How does an antibody hold a surface that mixes greasy side chains, acidic groups and exposed backbone? Nonpolar patches favor burial, while polar groups give up water only at a cost unless they find a new partner. The cysteine protease Prp from Carboxydocella poses this problem where its helices meet its strands and loops.

Target: MITIEIFRTGTGEIKAYRFSGHAGARRPGETYDFLCGVVSMLALAITNGLTEVAGVEPRELTVADGYLYCVLPDNLAADRRLQARVLTETLALNAEQLSADHPEHVTVIKRRWT

Starting antibody Fv: VH: QVQLQESGPGLVKPSETLSLTCTVSGGSVSSSSYSWGWIRQPPGKGLEWIGSILDSEYSSYNPSLKSRVTISVDTSKNQFSLKMNSMTAADTAVYYCARTDNLRSRRGGRVGFVPPDYWGQGTLVTVSS VL: QSALTQPPSVSGAPGQRVAISCTGSSANIGPFHYVHWYQQLPRTAPKLLIYGNNQRASGVPDRFSGSQSGTSASLVITGLQPEDEADYFCQSSGLFSGLSVFGTGTKVTVL

All structures and outcomes here come from computed predictions, with nothing measured. Numbering runs sequentially along each chain. Antibody residues are marked VH or VL, and unmarked residues belong to the target.

Is the VH F113L variant a weaker or stronger partner than the starting design? Stronger, the prediction says, and it becomes the running best. The phenylalanine in CDR-H3 lies against A64 and D65, whereas leucine lies against V63 and A64. Trading an acidic neighbor for a nonpolar one plausibly suits this greasy side chain.

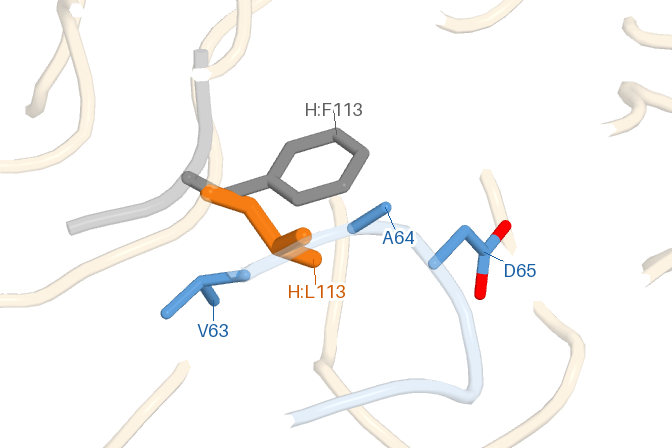
VH F113L beside V63, A64 and D65, with the old side chain gray, the new one orange and target residues blue. Here and below, any dashes link polar atoms that lie close in one sampled model; some don't hold up in repeat predictions, and the text doesn't count them.

Do VH L103N and VL Y34F together improve on the running best? Yes, predicted binding goes up, and both are kept. VH 103 makes no lasting contact either way. VL 34 loses its hydroxyl and begins to touch L44, a reasonable match of nonpolar groups, but neither mutation can be credited alone.

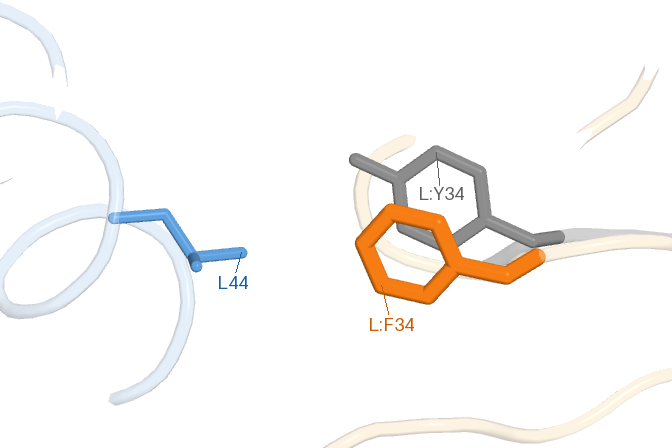
VL Y34F with target L44.

Is VH R106S a good or bad idea for binding? A good one: predicted affinity rises, and it is carried forward. Serine gives up the arginine's contact with T51 and its salt bridges to E52 and E57. Meanwhile VH N102 and VH R104 form backbone hydrogen bonds with V63 and L61. This strand pairing may outweigh the salt bridges, even though VL F34 leaves L44 and CDR-L3 loses its backbone bonds to H22.

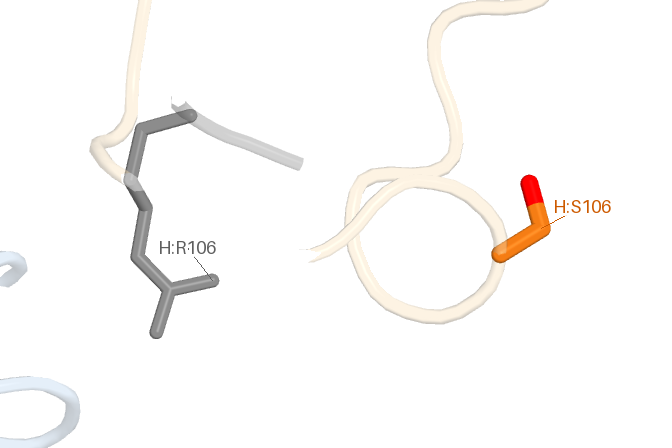
VH R106S, with the old binder overlaid on the new pose.

Is VL F96L with VL L99M expected to enhance or reduce affinity? It is expected to reduce it greatly, so the running best stands. VL F96 nestles among I2, F19, V39, S40 and G66, with a backbone bond to A23. Leucine keeps most of these neighbors but bonds to H22 and S40 instead, and it may fill the pocket less well. The methionine also loses a faint contact with R26, so the cause is not isolated.

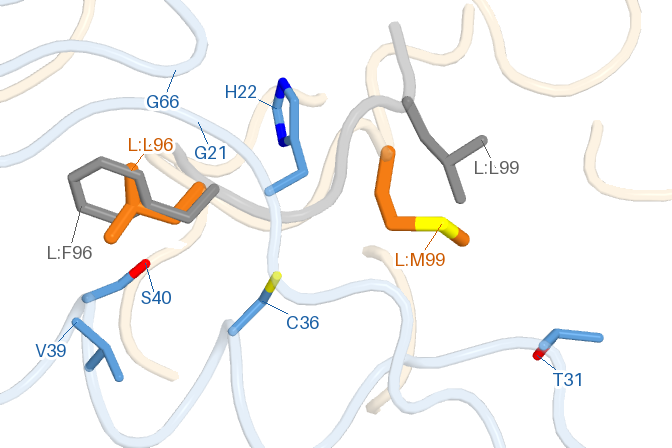
VL F96L and VL L99M, with target residues including H22, C36, V39, S40 and G66.

Which word fits the VL F32L variant, stronger or weaker? Neither: predicted binding is about equal, and it is not kept. Leucine covers G37, S40 and M41 as phenylalanine does, suggesting that this helix face does not require an aromatic ring.

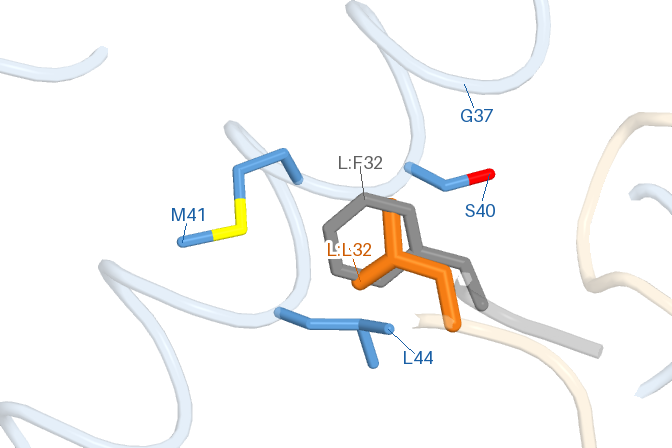
VL F32L against G37, S40, M41 and L44.

Do VH S60F and VH G109W make a weaker or stronger partner? Much weaker, in the model, and both are dropped. The CDR-H2 serine hydrogen-bonds to D65, while phenylalanine can only rest against it. VH 109 merely grazes E52 before and after. Either an unsatisfied carboxylate or lost glycine flexibility could explain the decline.

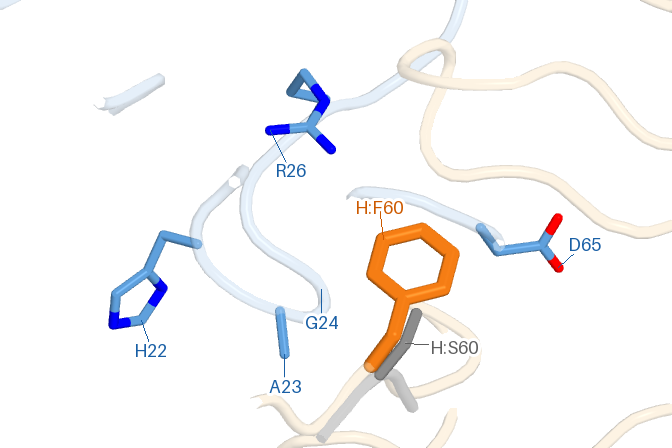
VH S60F near H22, A23, R26 and D65.

Does pairing VH S33I with VH L54E improve binding? No, predicted binding is far worse, and the running best stays. VH 33 only brushes T62 in either form. VH L54 rests on T62 and Y67, but glutamate leaves both for A64, and a charge probably fits poorly there. VH V111 also loses L44 and V63, while VH R104 gains salt bridges to E52 and E57 that do not rescue the pair.

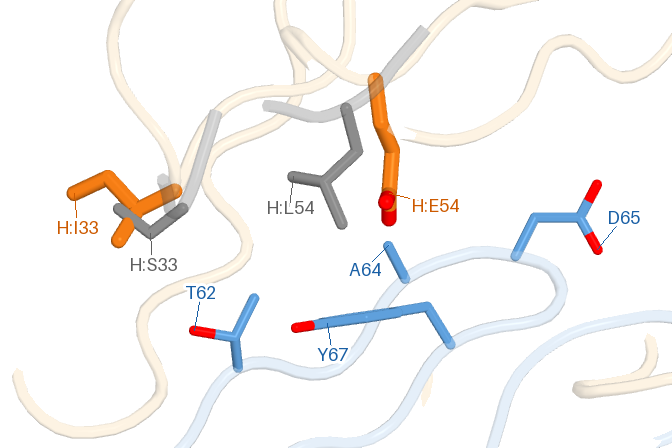
VH L54E and VH S33I, with T62, A64, D65 and Y67.

Is VL A57P a good or bad idea? Neither, really: predicted binding holds steady, and alanine stays. This CDR-L2 position has no persistent target contact with either residue, which fits the lack of effect.

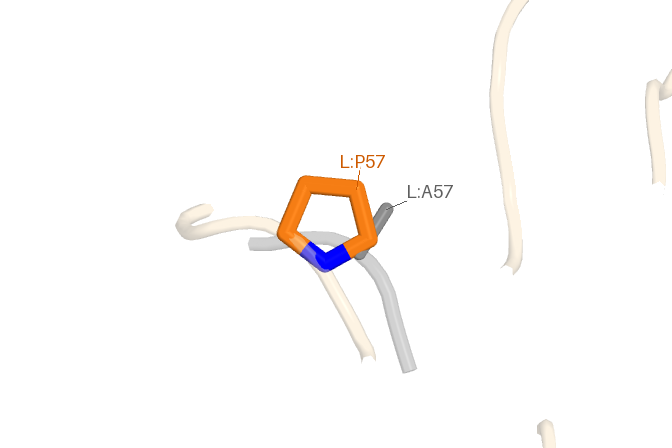
VL A57P, with no target residue close enough to draw.

Are VH S33Y and VH G112A together expected to enhance or reduce affinity? They are expected to enhance it, and both join the running best. Before and after, these positions only skim T62 and V63, respectively. Elsewhere, VH S105 settles against L61 and VH R110 against N48, while VH L54 leaves T62. The benefit may come indirectly from the shape of CDR-H3, with each mutation's share unknown.

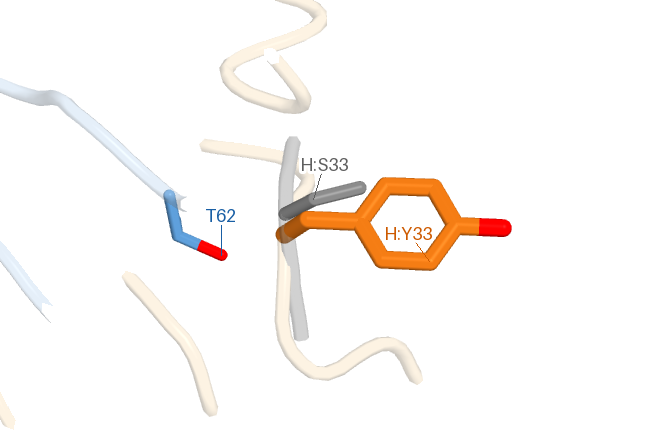
VH S33Y near T62.

Would you call the VH S105K variant stronger or weaker? It is predicted to be about equal, and is set aside. Serine touches E60 and L61, whereas lysine reaches P58 and R59 and hydrogen-bonds to the R59 backbone. One set of contacts seems to substitute for the other.

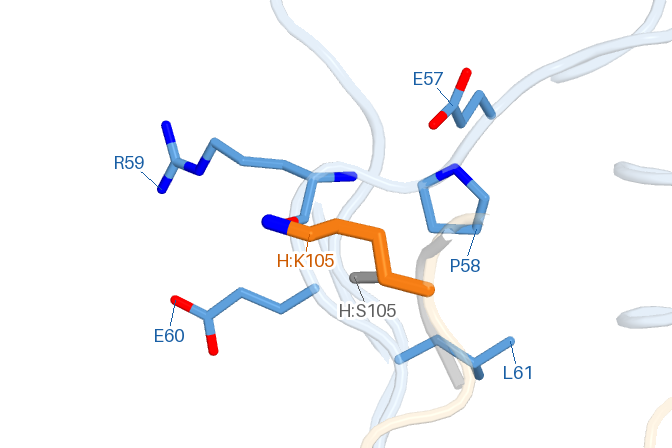
VH S105K beside target residues E57 through L61.

Is the variant with VH G108A and VH G109T a weaker or stronger partner? Weaker, by prediction, so both glycines remain. VH G108 grazes E52 and the VH G109 backbone hydrogen-bonds to it, but neither replacement keeps a contact. Glycine allows backbone angles that other residues resist, so this turn may need at least one of them.

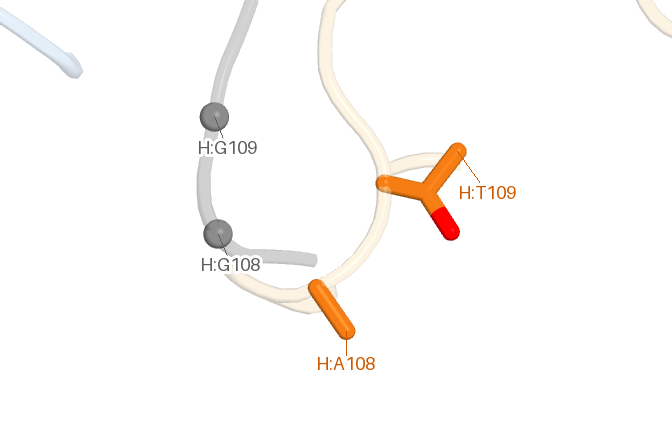
VH G108A and VH G109T, with the old binder overlaid on the new pose.

Do VH S35T and VL L99M make the antibody bind better? No, it is predicted to bind worse, and neither is kept. VH 35 stays at the fringe of A64, and VL 99 again loses its light touch on R26. Further off, VH R104 leaves V63 and VH S105 leaves E60 and L61. The mutated residues' own contacts explain little, and although both variants containing VL L99M fare worse, it is never tested alone.

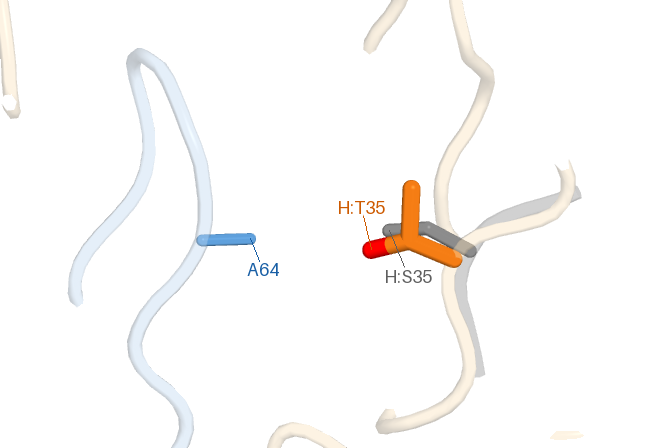
VH S35T near A64.

Is combining VH L54M with VH S105D a good or bad idea? A bad one, as predicted binding drops, and the running best is unchanged. Methionine keeps Y67 and adds T62 and A64, but aspartate loses the serine's hold on E60 and L61. Repulsion from E60 would fit with lysine being tolerated here, though the methionine may also contribute.

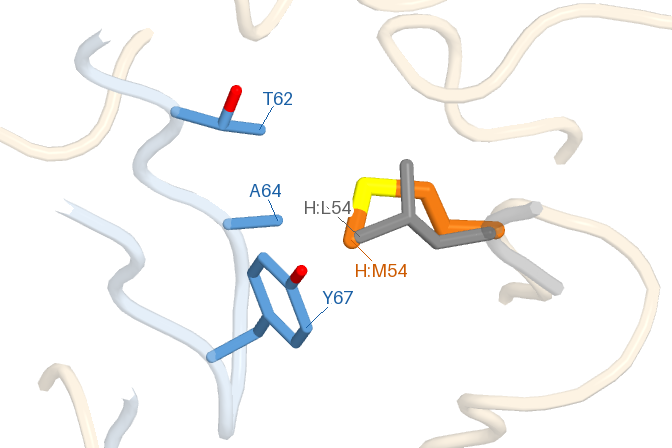
VH L54M with T62, A64 and Y67.

Is VL G94A expected to enhance or reduce affinity? Neither is expected, and it is not adopted. Both residues sit at the margin of D65, so the added methyl group seems to have little to gain or disturb.

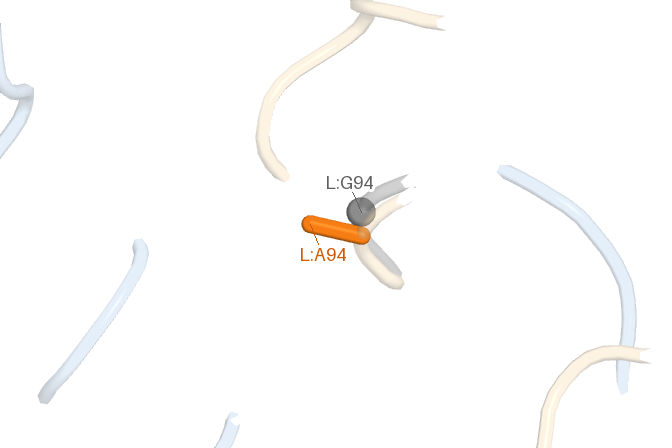
VL G94A, with no target residue near enough to show.

Is stronger or weaker the word for VL F32G? Neither: computed binding is about the same, and phenylalanine stays. Glycine gives up the ring's packing against G37, S40, M41 and L44, but VL P31 now meets M41 and VL F34 meets L44. These neighbors may compensate. The VH G109 bond to E52 also disappears without evident cost.

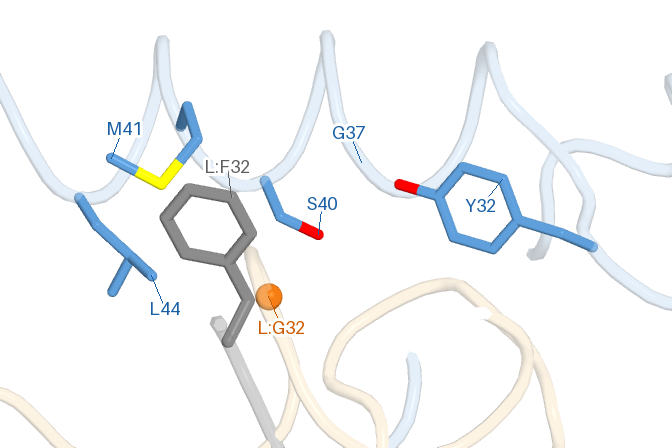
VL F32G with Y32, G37, S40, M41 and L44.

Is VH R110N a weaker or stronger partner for the target? Neither, according to the prediction, so arginine is retained. Both side chains lie against N48, suggesting that this contact does not depend on a positive charge.

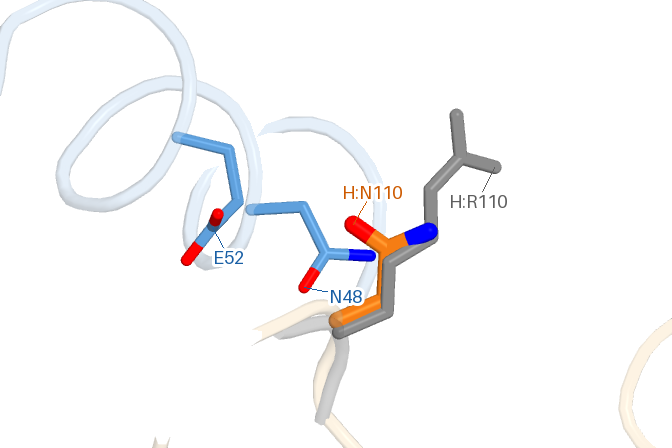
VH R110N with N48 and E52.

The best design overall carries VH S33Y, VH L103N, VH R106S, VH G112A, VH F113L and VL Y34F. It is predicted to bind far better than the start, with a confidently modelled interface.

Final design: VH: QVQLQESGPGLVKPSETLSLTCTVSGGSVSSSYYSWGWIRQPPGKGLEWIGSILDSEYSSYNPSLKSRVTISVDTSKNQFSLKMNSMTAADTAVYYCARTDNNRSSRGGRVALVPPDYWGQGTLVTVSS VL: QSALTQPPSVSGAPGQRVAISCTGSSANIGPFHFVHWYQQLPRTAPKLLIYGNNQRASGVPDRFSGSQSGTSASLVITGLQPEDEADYFCQSSGLFSGLSVFGTGTKVTVL

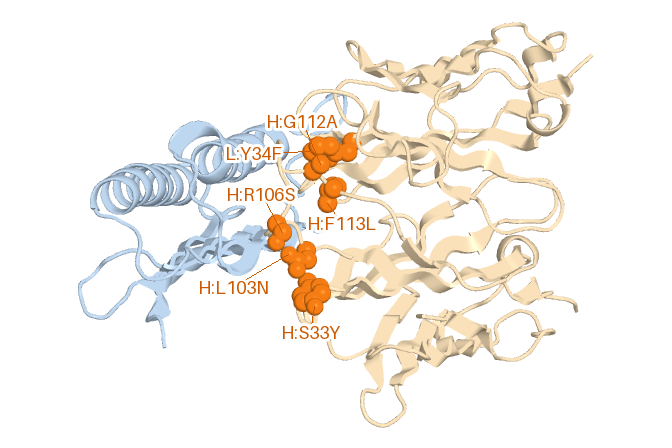
The final complex, with the target pale blue, the binder pale orange and side chains that differ from the start as orange spheres.

So what does this target want? The predictions favor nonpolar side chains on its nonpolar patches: VH L113 on V63 and A64, VH V111 on L44, T47 and V63, VL L95 on L44, and VL F96 in the pocket beside I2, F19 and V39. They also favor a CDR-H3 backbone that pairs with L61 and V63 through VH R104 and VH N102, with serine preferred to the salt-bridging arginine at VH 106. In CDR-H2, the best design places VH L54 and VH Y58 against Y67, and the small hydrogen-bonding VH S60 beside H22 and D65.

VL 32, VH 110 and VL 94 tolerate the changes tried, and VH 105 accepts lysine. The predictions argue against acidic residues at VH 54 or VH 105, bulk at VH 60, a smaller side chain at VL 96, methionine at VL 99 and replacing the glycines at VH 108 and VH 109. Each of those cautions comes from paired mutations, so it remains an inference.